The target is a bacterial RNA polymerase sigma factor of the sigma-70 family, proteins that direct the polymerase to promoters. The site is largely helical, with a hydrophobic surface bordered by charged and polar side chains.

Target sequence: MGGRAGELAASGTPAAAGLLAELYEKHAAAVYGRCRYLLKDDAEAKDALQDVFVKVLRALSEFRAAASPTTWILRIATHHCLNLLRARRALWRDQLRMVQGGRRQETESPDRRELVRLLLALASEEAQEIAVLYFVDELTQAEIAQETGRSLPTVRKRLREFLVCAREALGIELEGGDL

Starting minibinder, 76 residues: MSRSAFDFIRRLRALKGPFPNNPDLLEILIMAILMLMPRPSREEREEFIREIGSEEEFERLYARARRLRRRWFEEE

Modelled complex:
């Protein structure tokens, strides 16, 4: 064999291929379920499943025995899908800014201006990431803070913004709870 | 009032210009509303099912919202 550095990087040893196959058989259903939930589309979830396992293969040489395979793979799946959603949200946010900034009506009702402000706040990449981790992954606020590297107060603030939007939609304060 | 919750959802859907229906954002907002509404009436359930498009999906979202509501108050 010729170039040794290229040969080692490209070989994908039989052991690595075997481990990847075992991880796929064991975890593909869970990864698909995560991707299906986050993306809400069967075709996109199937594509994401493949992309996730390409990333798993690429990361096998960096794998450390400190983490469980299930947790490690599902984290890759979540980050992959959140990246896809961020790209989609960035485009959507630019479209929302065009509506808010370019053709705003001075005579529009205060309710519509407040609705646009709430949607813009909820569209931020930070708020969307936190909301997905909370509402989809059902992580605790402390787990989200750890996962995202954000402070616990920041996580609570973003989640409270979503709940304030919902409380406004109900039109009254709910009994029995401060949100 | 429950009627104002559906008015809010309808206003979100009416943002059709450069803000088409964003299923991810709308679904998360519906989840938040369900988190705040522990016992929807039969009429409210039917409206949510219509907005979501599936009774099965509504039941899944509703069950999750109830779990998240419990956790939210336990953590605060």
């Amino acid at each position: 064999m010729g170039g040794r550095a290229g040969e080692l990087a490209a070989s994908g040893t039989p052991a690595a291929a075997g481990l990847l196959a075992e991880l796929y058989e064991k975890h593909a259903a869970a990864v698909y379920g995560r991707c299906r939930y986050l993306l809400k589309d069967d075709a996109e979830a199937k594509d994401a499943l493949q992309d996730v396992f390409v990333k798993v293969l690429r990361a096998l040489s960096e794998f450390r025995a400190a983490a469980s395979p299930t947790t490690w793979i599902l984290r890759i799946a979540t980050h992959h899908c959140l990246n896809l959603l961020r790209a989609r949200r960035a485009l959507w946010r630019d479209q929302l800014r065009m509506v808010q900034g370019g053709r705003r009506q001075e005579t529009e009702s205060p309710d519509r201006r407040e609705l646009v402000r709430l949607l813009l706040a909820l569209a931020s990449e930070e708020a969307q990431e936190i909301a997905v981790l909370y509402f989809v992954d059902e992580l605790t606020q402390a787990e989200i803070a750890q996962e995202t590297g954000r402070s616990l107060p920041t996580v609570r603030k973003r989640l409270r913004e979503f709940l304030v939007c919902a409380r406004e939609a109900l039109g009254i304060e709910l009994e029995g709870g401060d949100l | 009032m429950s009627r104002s919750a559906f008015d809010f959802i309808r206003r979100l859907r009416a943002l059709k210009g450069p803000f088409p229906n964003n299923p991810d954002l709308l679904e998360i907002l519906i989840m938040a509303i369900l988190m705040l509404m522990p016992r929807p009436s039969r009429e409210e359930r039917e409206e949510f099912i219509r907005e979501i498009g599936s009774e099965e999906e509504f039941e899944r979202l509703y069950a999750r919202a109830r779990r998240l509501r419990r956790r939210w108050f336990e953590e605060e």

Structures and outcomes alike come from computational prediction, and none has been measured.

At the start, binder helix 2 lies against the target's Phe135, Phe162, Leu163 and Ala166. Helix 1 reaches toward target Leu115 and Leu170, and helix 4 runs past target Tyr134 and Glu138. Every swap is in the binder, and each variant is built on, and compared with, the best design so far.

The first variant combines Ala32Ile in helix 2 with Arg64Ile and Leu68Arg in helix 4, and predicted binding is greatly reduced. Originally, Ala32 touches target Phe135, Arg64 forms a salt bridge with target Glu138, and Leu68 rests on both and on Tyr134. Removing that bridge or putting a charge against the aromatic rings could each be costly, but the variant has no reliable pose to inspect.

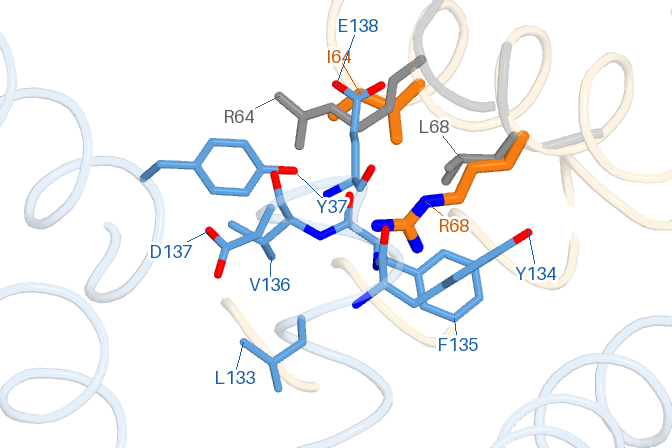
Leu68Arg and Arg64Ile laid onto the earlier pose near target Tyr134, Phe135 and Glu138, with old side chains gray, new ones orange and target residues blue. Here and below, any dashes link polar atoms that lie close in one sampled model; the discussion ignores those that don't recur across predictions.

With Met1Phe at the N-terminus, Phe8Met in helix 1 and Arg64Asp, predicted binding is reduced. Position 1 only grazes the target either way, and Met8 keeps target Leu115 and Ala169 but loses Cys165. The likelier problem is Asp64, which replaces the salt bridge to target Glu138 with two neighbouring negative charges.

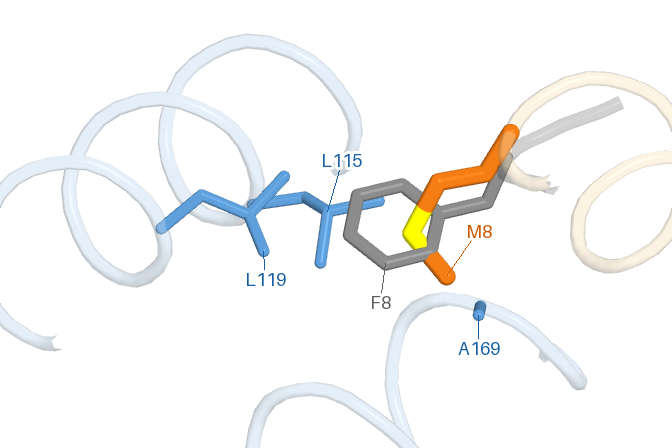
Phe8Met near target Leu115, Leu119 and Ala169, with the old binder laid onto the new pose.

Glu57Asp, Arg64Glu and Phe73Leu, all in helix 4, leave predicted binding reduced. Neither acid at 57 has a steady contact, and Leu73 gives up the phenylalanine's packing on target Asp178 and Leu179. Glu64 again sets a carboxylate beside target Glu138, suggesting the same repulsion.

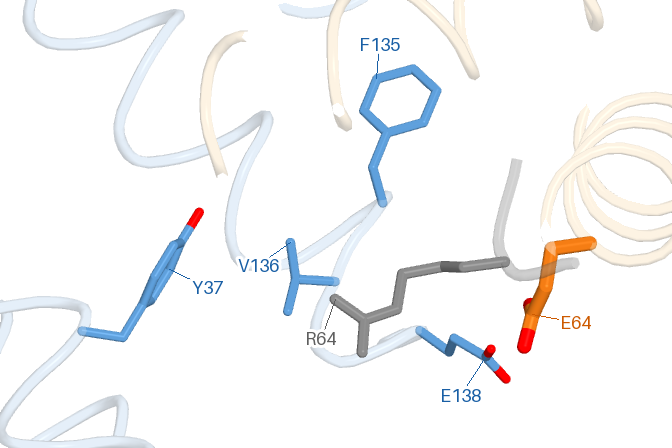
Arg64Glu beside target Phe135, Val136 and Glu138.

Next come Ala32Phe and Leu36Asp in helix 2. Predicted binding is sharply reduced, and no trustworthy pose emerges. Leu36 normally nestles among target Ala166, Arg167, Leu170, Leu174 and Leu179, a mostly greasy setting where aspartate would probably pay heavily for shedding its water. A rigid ring at 32 may also fit poorly.

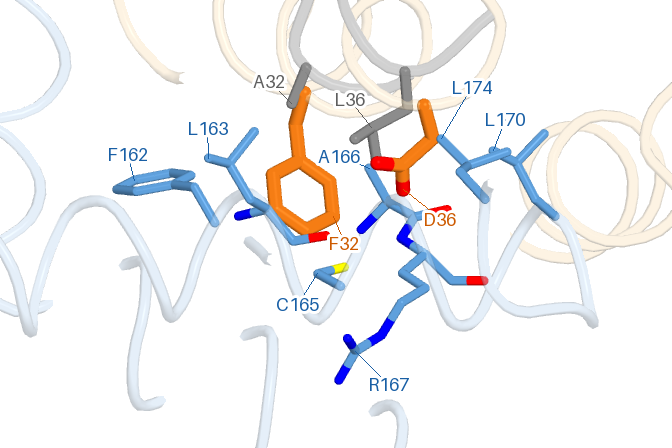
Leu36Asp and Ala32Phe laid onto the earlier pose, near target Phe162, Leu163, Ala166 and Leu170.

Pairing Ala32Val with Glu75Arg, at the end of helix 4, leaves predicted binding essentially unchanged. Valine keeps target Phe135 and adds Phe162 and Leu163, while Arg75 loses the glutamate's contact with target Thr140 and hydrogen bond to Gln141. The pose shifts, and gains and losses may cancel.

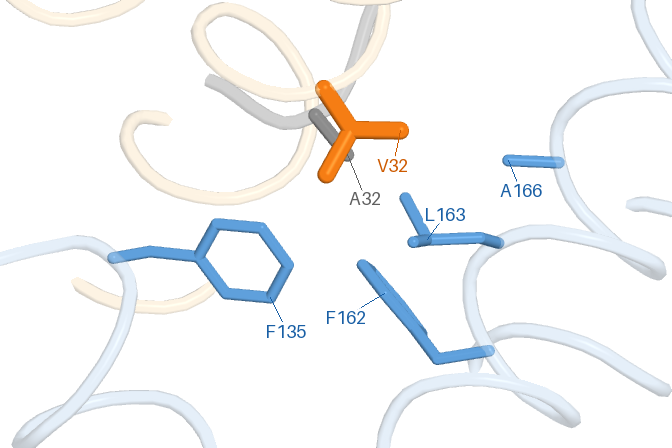
Ala32Val among target Phe135, Phe162, Leu163 and Ala166.

For Arg67Phe and Phe73Asp in helix 4, predicted binding stays about the same. Phe67 leans on target Glu138 where arginine formed a salt bridge, and Asp73 lets go of target Asp178 and Leu179. Neither original interaction seems essential here, which also points to Glu64 rather than Leu73 as the earlier liability.

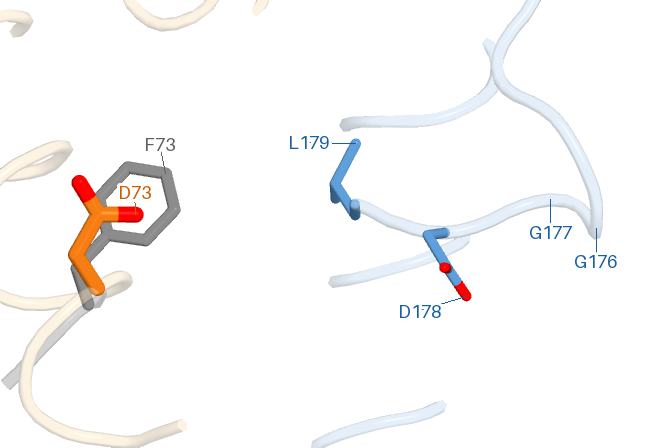
Phe73Asp near target Asp178 and Leu179.

Arg11Tyr in helix 1, Met37Ile just after helix 2 and Arg64Ile give greatly reduced predicted binding, with no dependable pose. Arg11 had no steady partner and Met37 only brushed target Leu170. Suspicion therefore falls on Ile64, which cannot pair with target Glu138 and also appeared in the first variant.

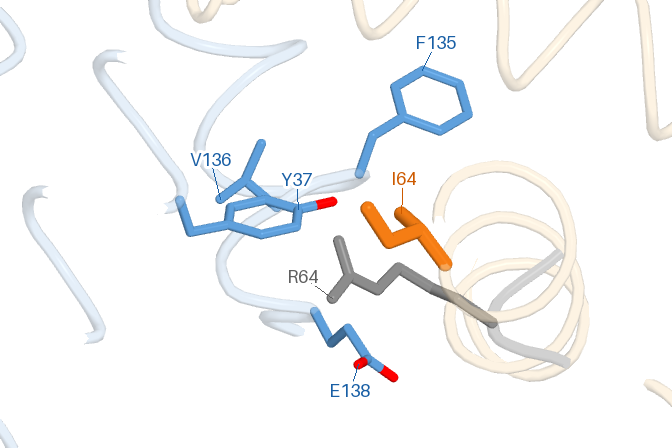
Arg64Ile laid onto the earlier pose, near target Phe135, Val136 and Glu138.

Three helix 2 swaps, Leu25Met, Ala32Met and Met35Phe, leave predicted binding roughly level. In a shifted pose, Met25 keeps target Trp92 but loses Leu122, Met32 moves from target Phe135 to Phe162 and Ala166, and Phe35 adds Phe135 to its contact with target Leu163. This face apparently accepts some larger nonpolar side chains without rewarding them.

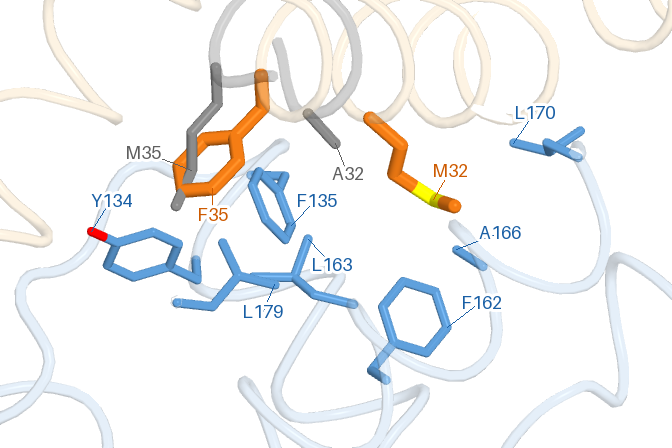
Ala32Met and Met35Phe near target Phe135, Phe162, Leu163 and Ala166.

With Ile33Gly in helix 2 and Arg64Lys, predicted binding is improved, and this becomes the best design so far. Lys64 stays against target Glu138 and, in place of the salt bridge, hydrogen-bonds to the backbone of Phe135 and Val136, whose carbonyls would suit its ammonium group. Gly33 gives up most of the isoleucine's packing on target Ala166 and Leu170, while helix 1 rearranges its contacts. Either swap could be responsible.

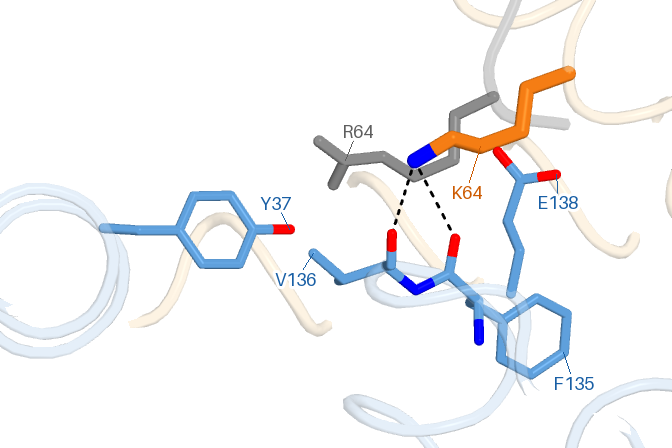
Arg64Lys beside target Phe135, Val136 and Glu138.

On that new background, Leu29Tyr and Met35Ser in helix 2, with Glu76Gln at the C-terminus, reduce predicted binding. The pose shifts, and Tyr29 keeps target Cys165 and Ala166, adds Leu122 and Phe162, and hydrogen-bonds to the Ala123 backbone. However, Ser35 scarcely reaches target Leu163, where methionine packed, and Gln76 loses the salt bridge to target Arg156. Those losses may outweigh the tyrosine's gains.

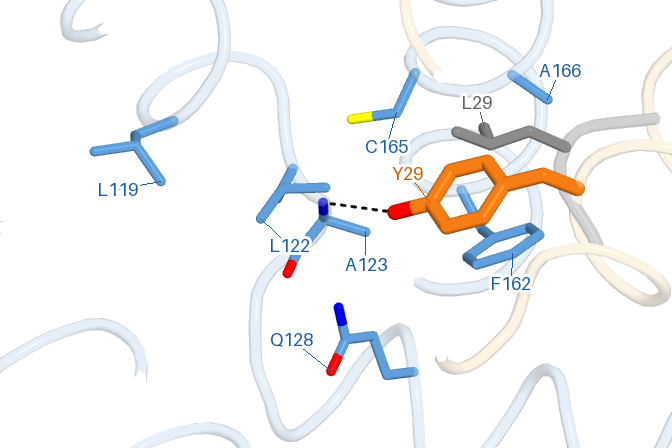
Leu29Tyr among target Leu122, Ala123, Phe162, Cys165 and Ala166.

Phe6Arg in helix 1, Gly17Glu in the following loop and Leu68Ala are tried together. Predicted binding is improved, and all three are carried forward. Arg6 abandons target Leu170, which binder Phe8 picks up, and Glu17 finds no steady partner. Ala68 releases target Glu138 but still touches Tyr134 and Phe135, keeping its backbone hydrogen bond to Tyr134. A smaller side chain might let helix 4 settle differently, though the pose shifts and no swap can take sole credit.

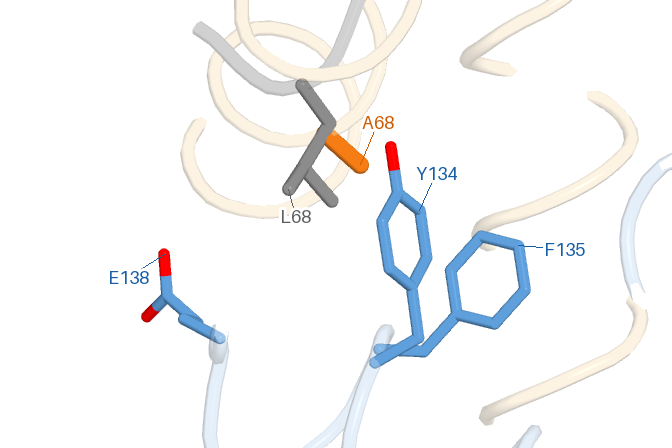
Leu68Ala against target Tyr134, Phe135 and Glu138.

Predicted binding is reduced by Met31Ser and Ala32Gln in helix 2 with Arg60His in helix 4. Ser31 still touches target Phe135, and Gln32 adds Ala166 to the alanine's contacts with target Phe135 and Phe162, but polar groups probably suit these rings poorly. His60 loses only a glancing contact with target Tyr37.

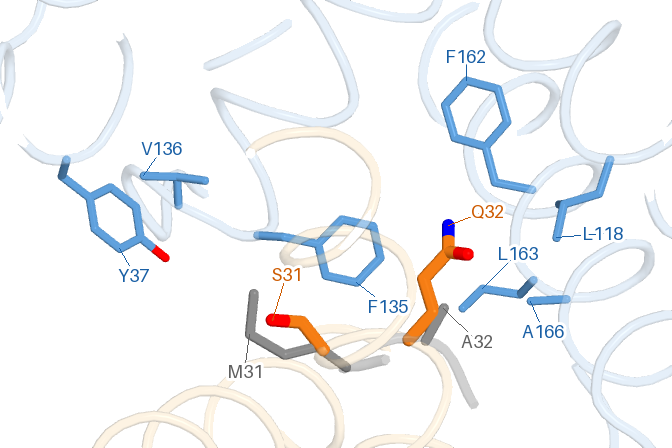
Ala32Gln and Met31Ser near target Phe135, Phe162 and Ala166.

When Met31Val accompanies Lys64Asp, predicted binding is strongly reduced. Val31 remains on target Phe135, but Asp64 loses the lysine's hydrogen bond to the target's Val136 backbone and its packing on Val136 and Glu138. The pose shifts, and binder Arg71 loses its salt bridge to Glu138. The acid is the main suspect, although the smaller valine may contribute.

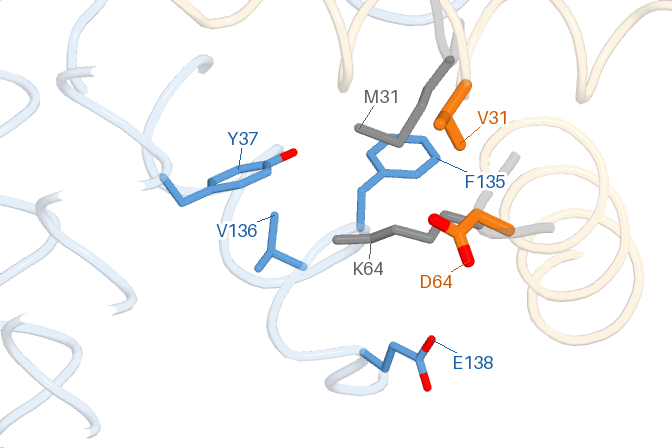
Lys64Asp and Met31Val near target Phe135, Val136 and Glu138.

Arg3Ala in helix 1 with Lys64Glu also gives reduced predicted binding. Ala3 drops a salt bridge to target Glu173, while Glu64 loses the Val136 hydrogen bond and only skims target Phe135 and Glu138. Both losses could matter, but the result fits a preference for positive charge at 64.

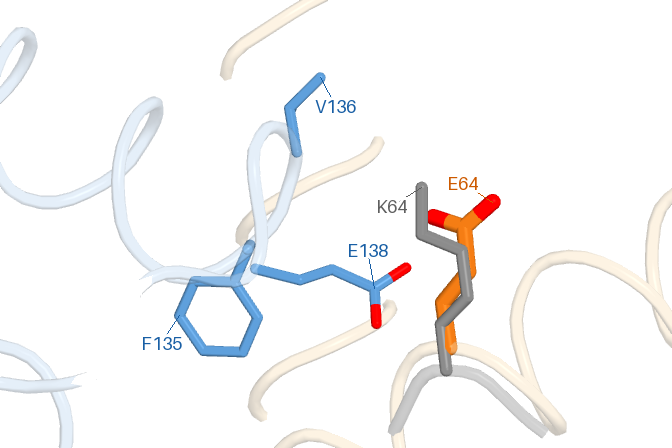
Lys64Glu near target Phe135, Val136 and Glu138.

The next variant carries Arg11Gln, Ile28Val and Met31Ile. Predicted binding is improved, making it the best design so far. Gln11 trades the arginine's contacts with target Asp111, Ala169 and Leu170 for a hydrogen bond to Ser109. In helix 2, Val28 loses target Val136 but keeps Ala131, Val132, Phe135 and Phe162, and Ile31 stays on Phe135. The pose shifts, giving binder Asp24 a salt bridge to target Arg89 and bringing Phe8 onto target Leu118, so the gain may lie in the overall fit.

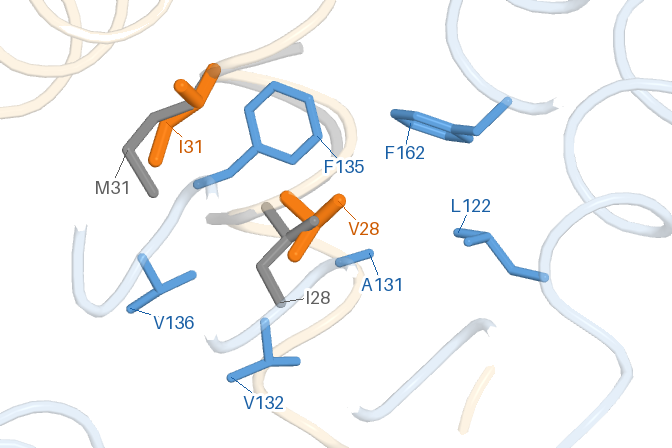
Ile28Val and Met31Ile near target Ala131, Val132, Phe135 and Phe162, with the old binder laid onto the new pose.

From there, Ala14Val in helix 1, Leu29Asp and Glu75Val reduce predicted binding and shift the pose. Position 14 has no steady contact either way. Leu29 had been lodged against target Leu118, Leu119 and Phe162, which aspartate hardly touches, and Val75 forfeits target Thr140 and Gln141. Since an earlier variant tolerated losing Glu75, a charge facing that hydrophobic patch is the more plausible cause.

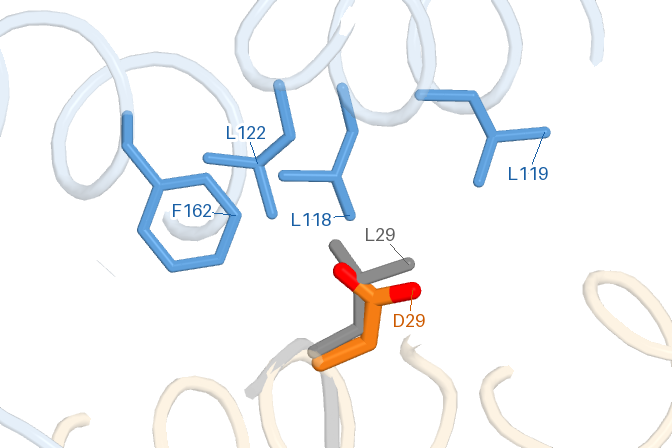
Leu29Asp near target Leu118, Leu119, Leu122 and Phe162, with the old binder laid onto the new pose.

With Ile31Val, Glu57Arg and Arg67Asn, predicted binding is reduced and the pose moves. Val31 still meets target Phe135, with less nonpolar surface to offer. Arg57 loses the packing and hydrogen bond that glutamate now makes with target Trp92. Asn67 escapes the like charge of target Lys40 but exchanges the Glu138 salt bridge for a hydrogen bond. The contacts do not single out a cause.

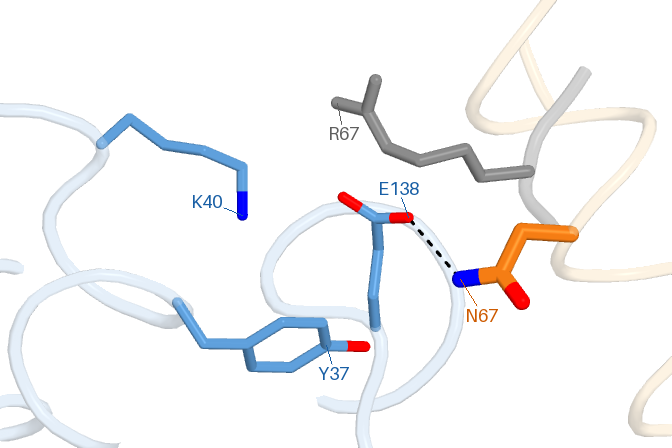
Arg67Asn near target Tyr37, Lys40 and Glu138.

The best design overall carries Phe6Arg, Arg11Gln, Gly17Glu, Ile28Val, Met31Ile, Ile33Gly, Arg64Lys and Leu68Ala. Its predicted binding is greatly improved over the start, and its interface is modelled with confidence.

Final sequence: MSRSARDFIRQLRALKEPFPNNPDLLEVLIIAGLMLMPRPSREEREEFIREIGSEEEFERLYAKARRARRRWFEEE

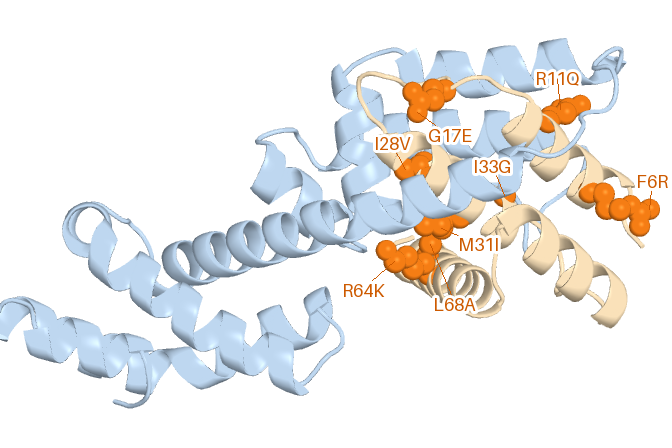
The whole final complex, with the target pale blue, the binder pale orange and side chains that differ from the start as orange spheres.

Although no swap is tested alone, the predictions favor a nonpolar face on helix 2. Binder Val28, Ile31 and Ala32 cover target Phe135, Leu29 meets target Leu118, Leu119 and Phe162, and Met35 and Leu36 cover target Leu163, with Leu36 extending to Leu170. Phe8 adds hydrophobic contact from helix 1. Extra bulk brings no evident benefit: alanine suffices at 32, with valine and methionine tolerated. The favored designs avoid acids at 29 and 36, polar side chains at 31, 32 and 35, and valine at 31.

Along helix 4, the clearest computed preference is a positive side chain at 64, with lysine reaching the target's Val136 backbone beside Glu138. Every variant with an acid or isoleucine there fares worse. Alanine suits 68, while Arg71 pairs with target Glu138 and Trp72 lies on target Leu159 and Leu163. Around the rim, the best model pairs binder Asp24 with target Arg89 and Arg93, Glu57 with Trp92, and Glu76 with Arg156. The predictions thus favor a hydrophobic centre of modest side chains, edged by charges that complement the target's own.